The target is a bacteriocin immunity protein from Carnobacteriaceae.

Target sequence: MSEKEKREKLMDAMSAAYSDPEVKKERYIHQLILDLAKQLNKGKDAHAVYFHLSQELRGYALGNNSKMPESLSNLYELARDNQQDYRKSYFKPFWKNKDEVV

Starting binder sequence: NEIIEDLQEIAKISRGIRDAVLNGDEEIINSFNDYLKEAAKKSEDLKKIYNLWKKFMKRVKKNKKDKEKLEKLIYQFREELLDLIEEIMKKERQ

In silico complex, binder last:
């Protein structure tokens, strides 16, 4: 999947989730989606947004017994499947500094 | 299961920690600290979460003026927290 396709799919899934009435009831997640969409439009790295969404939606799932609206579940699956490379880059210094992770 | 319920609540509360730390919202920070401290009395597994939180807050305190560094610390904390929550939940469900 090209970088352009990753960005387009991300924006499409975020738009679908933002428009979902069930997601609108989840004020924190609803506002987060809007804020991240604005950042993407300003040129933020799509991989960073994938990573941020993956973390937030994982926390939502763990807190809600894995129950979530279908549009959020779709967004989470997309984010989880596309965040791996950025996650590895982001955490490597933390894990590789000989237990300096204190 | 009381431990599972605490873990779910911690996951929910932690969603607000990013903004609270970046904005210096001491009321939210202290409320989360108090919750984790009380939860730590219930089990050694919940105590691990409180210890992780204390390590995180020490790093936050050292980097209050560096928002880029704070963002990285918050993401790292949240990843470790969610990993630990998931690990404990799997253990409790056996």
């Amino acid at each position: 999947m090209s970088e352009k396709e990753k960005r387009e799919k991300l924006m499409d899934a975020m738009s679908a989730a933002y428009s979902d009435p069930e997601v609108k009831k989840e004020r924190y997640i609803h506002q987060l989606i809007l804020d991240l969409a604005k950042q993407l439009n300003k040129g933020k790295d799509a991989h960073a947004v994938y990573f941020h969404l993956s973390q937030e939606l994982r926390g939502y799932a763990l807190g809600n017994n894995s129950k979530m609206p279908e549009s959020l579940s779709n967004l989470y699956e997309l984010a989880r499947d596309n965040q791996q490379d950025y996650r590895k880059s982001y955490f490597k210094p933390f894990w590789k500094n000989k237990d300096e992770v204190v | 299961n009381e431990i599972i319920e605490d873990l779910q609540e911690i996951a929910k509360i932690s969603r607000g920690i990013r903004d609270a730390v970046l904005n210096g919202d001491e009321e939210i920070i202290n409320s989360f600290n108090d919750y984790l401290k009380e939860a730590a009395k219930k089990s050694e597994d919940l105590k691990k979460i409180y210890n992780l939180w204390k390590k995180f807050m020490k790093r936050v305190k050292k980097n209050k003026k560096d928002k880029e560094k704070l963002e990285k610390l918050i993401y790292q904390f949240r990843e470790e927290l969610l990993d630990l929550i998931e690990e404990i939940m799997k253990k409790e469900r056996q």

All structures and binding outcomes here are computed predictions, and none comes from an experiment.

## Variant 1: R15->Y

Problem: How does R15->Y, in the binder's first helix, affect predicted binding strength?

Solution: Predicted strength decreases, so the starting design stays. Arginine rests against target Y28 and makes a backbone hydrogen bond with it. Tyrosine touches target Y28 and Y60 but loses that bond, which the added aromatic contact may not repay.

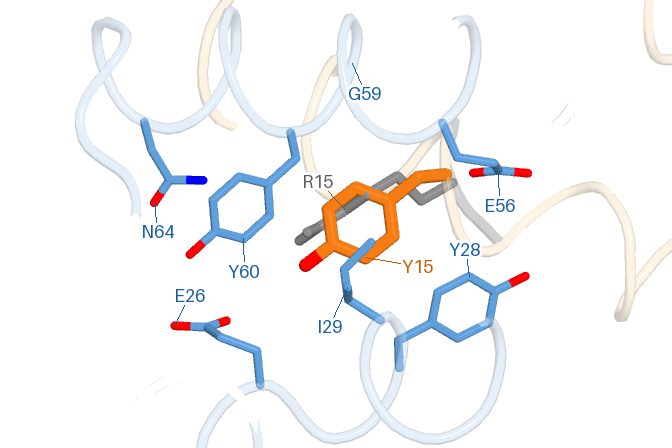
R15->Y near target Y28 and Y60, with the old side chain gray, the new one orange and target residues blue. In every panel, a dashed line is a polar contact in that particular model; the discussion ignores those that don't recur across predictions.

## Variant 2: Y75->A

Problem: What does Y75->A, in the binder's fourth helix, do to the modelled interaction?

Solution: Nothing notable, and the edit is not kept. Tyrosine lies against target F51, H52, Q55 and Y90, hydrogen-bonding to H52. Alanine loses H52 but touches F51, Y90 and F91 and retains a backbone hydrogen bond with Q55. The ring appears dispensable.

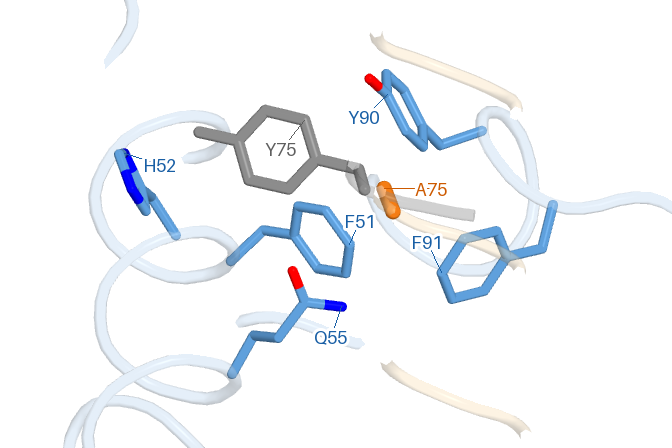
Y75->A beside target F51, H52, Q55 and Y90.

## Variant 3: Q8->L and R15->K

Problem: Could Q8->L and R15->K, both in the first helix, boost predicted affinity?

Solution: No, they likely reduce it sharply, and both are dropped. Leucine meets target G63 as glutamine did, and lysine preserves arginine's contact and backbone hydrogen bond with target Y28. These contacts neither explain the loss nor single out an edit.

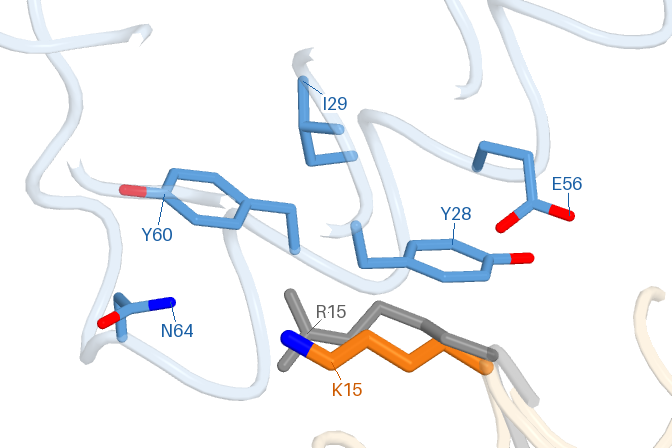
R15->K near target Y28 and Y60.

## Variant 4: Q76->M

Problem: What is Q76->M, in the fourth helix, expected to do to binding?

Solution: It leaves predicted binding about the same and is not kept. Glutamine touches target F91 and F94. Methionine moves to target W95, while binder Y75 picks up F91, apparently an even trade among aromatic partners.

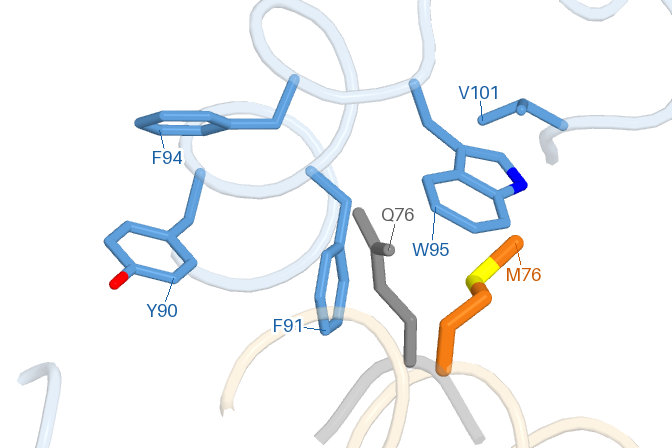
Q76->M near target F91, F94 and W95.

## Variant 5: E79->L

Problem: What impact does E79->L, in the fourth helix, have on computed binding strength?

Solution: Computed strength is essentially unaffected, so E79 stays. Glutamate forms salt bridges with target R58 and R87, hydrogen-bonds to Q55 and touches F51 and F91. Leucine only rests against F51 and Q55, and binder R15 and Y75 lose their backbone hydrogen bonds. Nonpolar packing may compensate, though the contacts leave this unclear.

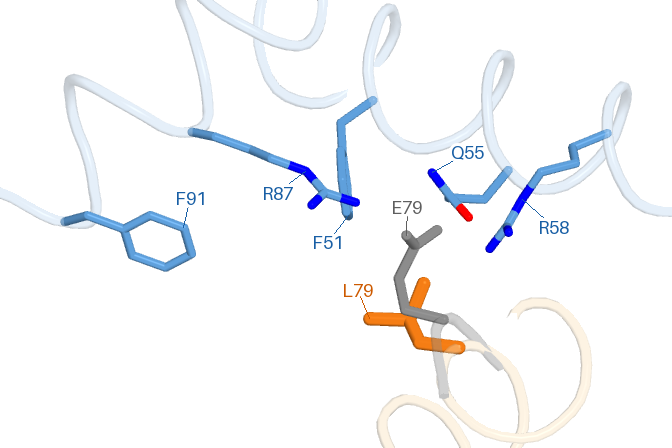
E79->L among target F51, Q55, R58 and R87.

## Variant 6: L82->F and D83->E

Problem: How do L82->F and D83->E, in the fourth helix, change the predicted interaction?

Solution: The predicted interaction holds level, and neither edit is kept. Phenylalanine covers the same target patch as leucine: Q55, R58, G59 and L62. Aspartate pairs with target R58 and R87, whereas the longer glutamate pairs only with R87. The patch seems to have room for a ring.

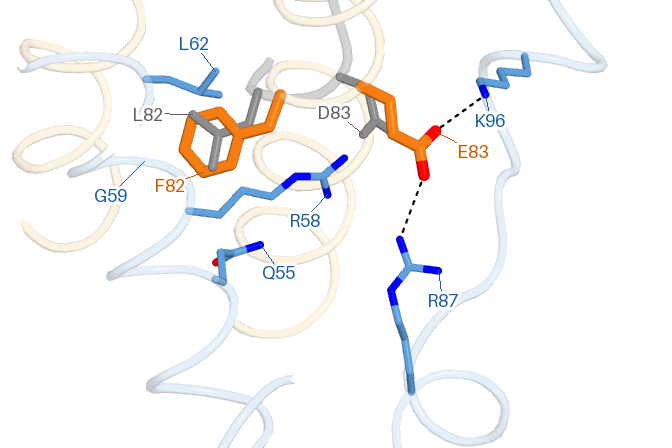
L82->F and D83->E near target R58, G59, L62 and R87.

## Variant 7: R15->Q

Problem: Could R15->Q raise the binder's expected affinity?

Solution: Yes, it likely does, and this becomes the best design so far. Glutamine keeps arginine's contact and backbone hydrogen bond with target Y28, so new contacts do not explain the gain. A smaller, neutral polar side chain may suit this site better than a charge or a ring.

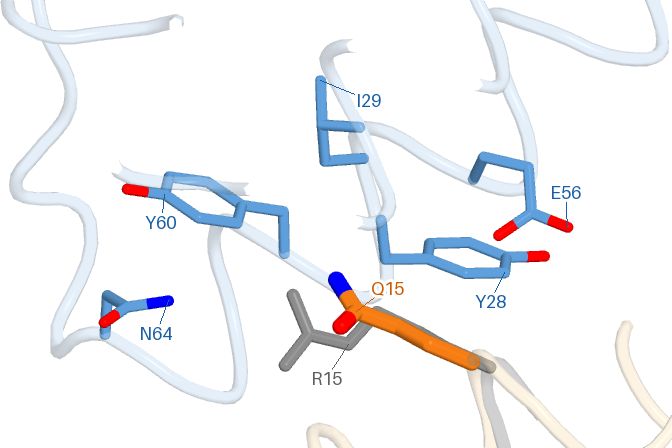
R15->Q near target Y28 and Y60.

## Variant 8: K69->I and Y75->D

Problem: What do K69->I and Y75->D, in the fourth helix, do to modelled binding?

Solution: They leave modelled binding roughly unchanged and are set aside. Isoleucine gives up lysine's salt bridge to target D99. Aspartate loses tyrosine's hold on target H52 but stays against F51 and Y90, hydrogen-bonds to Y90 and retains the backbone bond with Q55. Binder L73 also reaches target F94, so gains may balance losses.

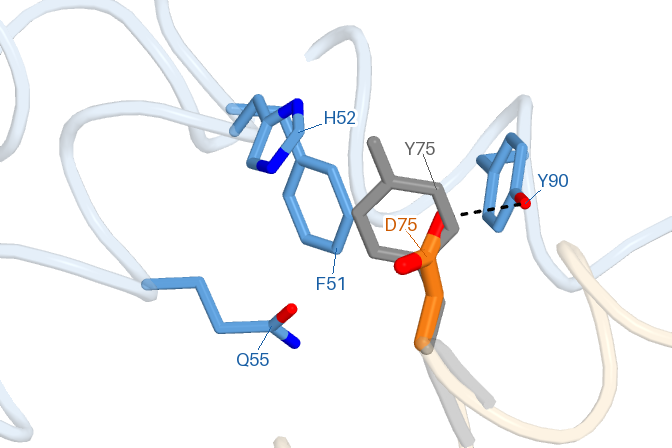
Y75->D beside target F51, H52, Q55 and Y90.

## Variant 9: A11->K and L82->I

Problem: How does predicted binding strength respond to A11->K, in the first helix, with L82->I?

Solution: Predicted strength falls steeply, and both edits are discarded. Beforehand, alanine and leucine each touch target L62. Afterwards the binder cannot be placed reliably, so new contacts are unknown. A long, charged lysine might crowd this spot, or isoleucine's branching might fit poorly.

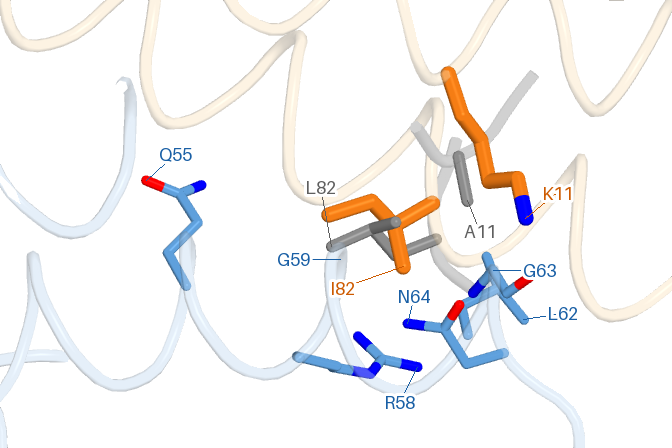
A11->K and L82->I near target G59, L62 and G63.

## Variant 10: K64->R

Problem: What does K64->R, in a binder loop, do to the computed interaction?

Solution: The computed interaction hardly changes, and K64 stays. Neither side chain makes lasting contact with the target, which probably explains why exchanging these positive residues matters little.

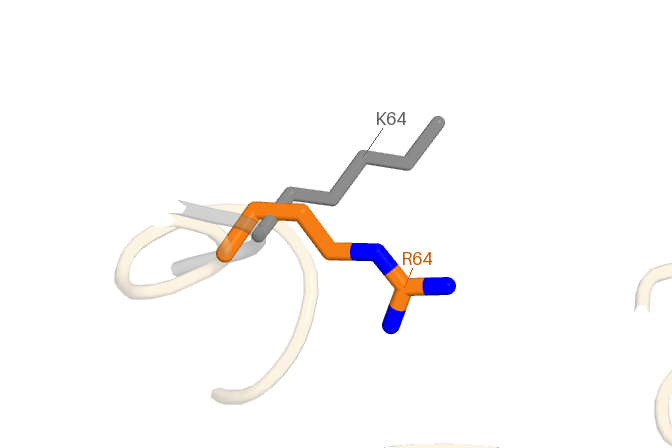
K64->R, with no target residue close enough to draw.

## Variant 11: E79->F

Problem: Could E79->F improve predicted affinity?

Solution: No, it likely reduces affinity and is dropped. Phenylalanine touches target F51, Q55 and F91, giving up glutamate's salt bridges to R58 and R87 and its hydrogen bond to Q55. Binder Q15 and Y75 lose hydrogen bonds too. Since leucine is tolerated here, the ring's bulk is a likelier cause than lost charge alone.

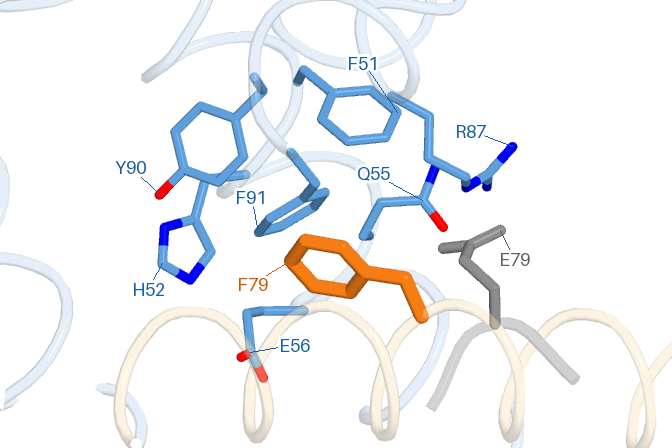
E79->F among target F51, Q55, R87 and F91.

## Variant 12: D19->E and D83->E

Problem: What effect do D19->E, in the first helix, and D83->E have on expected binding?

Solution: They impair expected binding, so neither is kept. Binder position 19 loses its faint contact with target Y28. Position 83 adds a salt bridge with target R87 to the one with R58, and binder Q76 hydrogen-bonds to the backbone of target Y90. The contacts do not account for the decline.

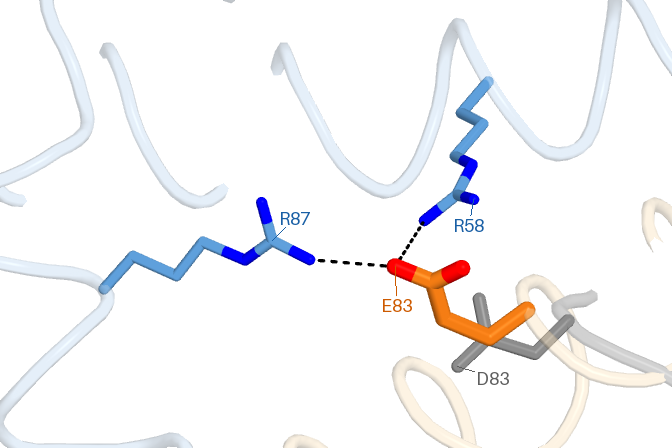
D83->E near target R58 and R87.

## Variant 13: R78->L

Problem: How does R78->L, in the fourth helix, affect modelled binding strength?

Solution: Modelled strength stays about level, and R78 remains. Leucine preserves arginine's contact with target Q55 but cannot form its salt bridge to target E56, suggesting that this bridge contributes little.

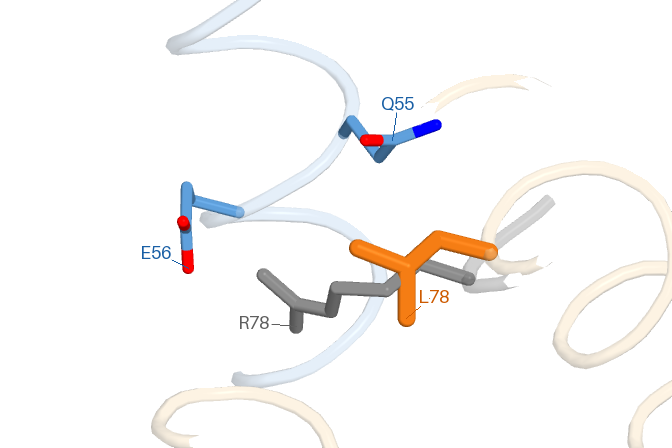
R78->L beside target Q55 and E56.

## Variant 14: N63->Y and L82->Y

Problem: What do N63->Y, in the binder's third helix, and L82->Y do to the predicted interaction?

Solution: They tighten the predicted interaction, and both join the best design so far. Binder position 63 has no lasting target contact before or after. Y82 covers target Q55, R58, G59 and L62 as leucine did, and binder I85 now meets L62. A flat ring with a polar tip may suit this partly polar patch, but neither edit is tested alone.

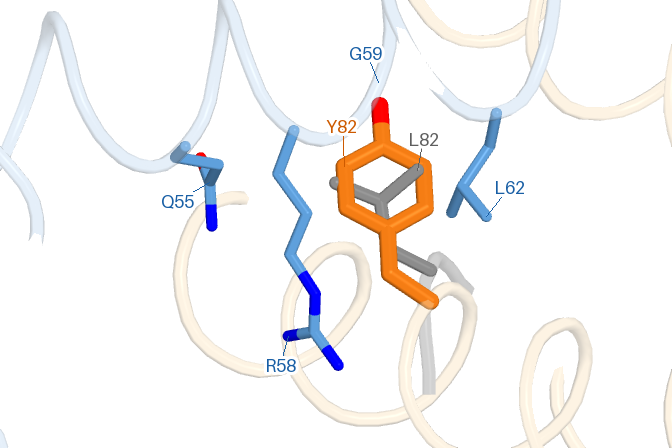
L82->Y against target Q55, R58, G59 and L62.

## Variant 15: R78->M and M89->F

Problem: Could R78->M and M89->F, in the fourth helix, boost computed affinity?

Solution: No, they likely lower it and are dropped. Methionine at 78 keeps target Q55 but loses the E56 salt bridge. Phenylalanine at 89 presses on target L62, which its predecessor only grazed, and binder Y82 leaves Q55. Losing the bridge is tolerated with R78->L, so crowding near L62 is a possible cause.

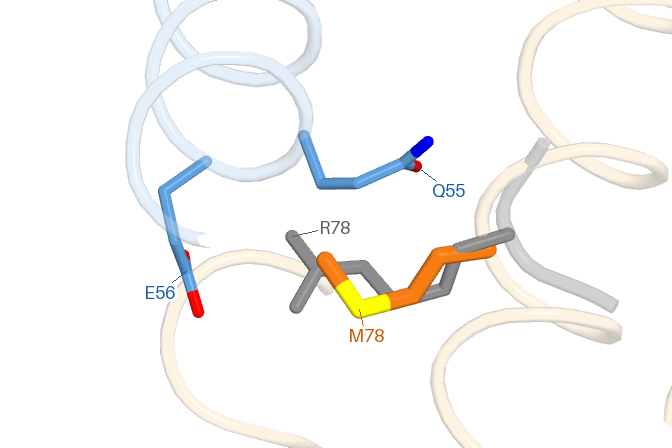
R78->M beside target Q55 and E56.

## Variant 16: Q15->K and Y82->W

Problem: How are Q15->K and Y82->W expected to alter binding?

Solution: They greatly impair predicted binding, and neither is kept. Lysine leaves glutamine's partner, target Y28, and only brushes G59 and Y60. Tryptophan covers the same patch as tyrosine. Binder Q8 and E79 gain contacts, but Y75 loses target H52 and its backbone bond with Q55. Lysine at 15 also features in the steep drop of variant 3, making it a suspect, though tryptophan's size may contribute.

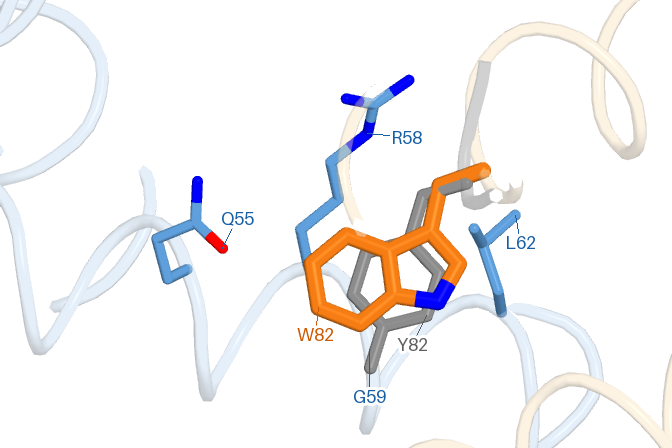
Y82->W against target Q55, R58, G59 and L62.

## Variant 17: A11->V

Problem: What impact does A11->V have on predicted binding strength?

Solution: Predicted strength decreases, so A11 stays. Alanine touches target L62, while valine also reaches G59 and G63. However, binder Y75 loses target H52 and binder Y82 loses Q55. The extra bulk may prop the binder away from the target helix, which would also fit the result with lysine here.

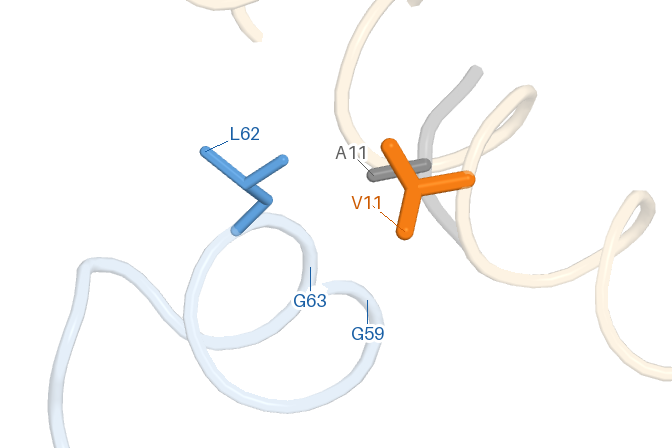
A11->V facing target G59, L62 and G63.

## Variant 18: Q8->M and Q76->K

Problem: What do Q8->M and Q76->K do to the modelled interaction?

Solution: They strengthen the modelled interaction, and both are kept. Methionine extends glutamine's contact with target G63 to N64 and N65. Lysine at 76 stays against target F91, and binder R18 gains contact with target H52. Methionine's flexible chain may follow the end of the target helix well, while lysine could favor an aromatic neighbor. Their contributions cannot be separated.

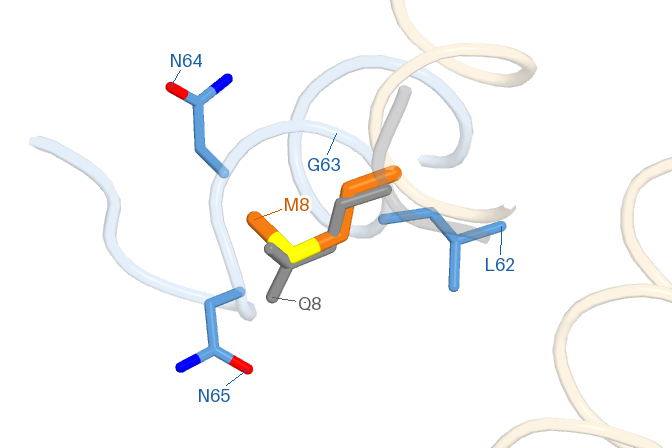
Q8->M near target G63, N64 and N65.

## What the target wants

Variant 18 is the best overall, predicted to bind far better than the start. It carries Q8->M, R15->Q, N63->Y, Q76->K and L82->Y.

Final binder sequence: NEIIEDLMEIAKISQGIRDAVLNGDEEIINSFNDYLKEAAKKSEDLKKIYNLWKKFMKRVKKYKKDKEKLEKLIYKFREELYDLIEEIMKKERQ

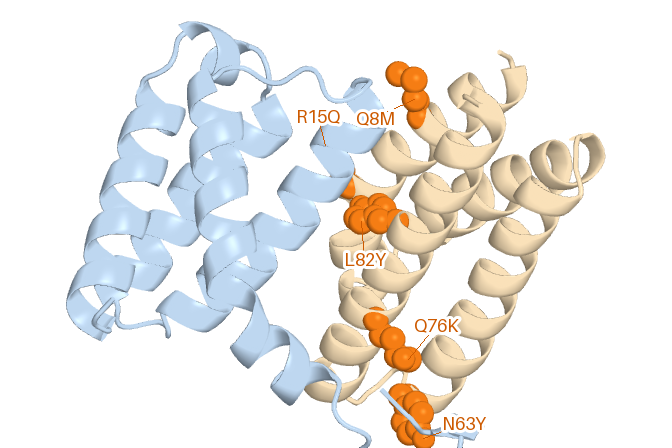
The final complex, with the target pale blue, the binder pale orange and changed side chains as orange spheres.

The binder's first and fourth helices carry the interface. In the first, the predictions favor a small alanine at 11 against target L62 and neutral glutamine at 15 against target Y28. Methionine at 8, beside target G63 to N65, is favored together with lysine at 76, beside target F91.

In the fourth helix, tyrosine at 82, introduced with Y63, covers target Q55, R58, G59 and L62. Binder E79, D83 and E86 pair with target R58, although 79 also tolerates leucine. Positions 75 and 78 touch target Q55 but accept smaller side chains.

The predictions disfavor valine at 11, tyrosine at 15 and phenylalanine at 79. On evidence from paired edits only, they also caution against lysine at 11 or 15 and tryptophan or isoleucine at 82. Overall, they favor side chains that fit without disturbing neighboring contacts.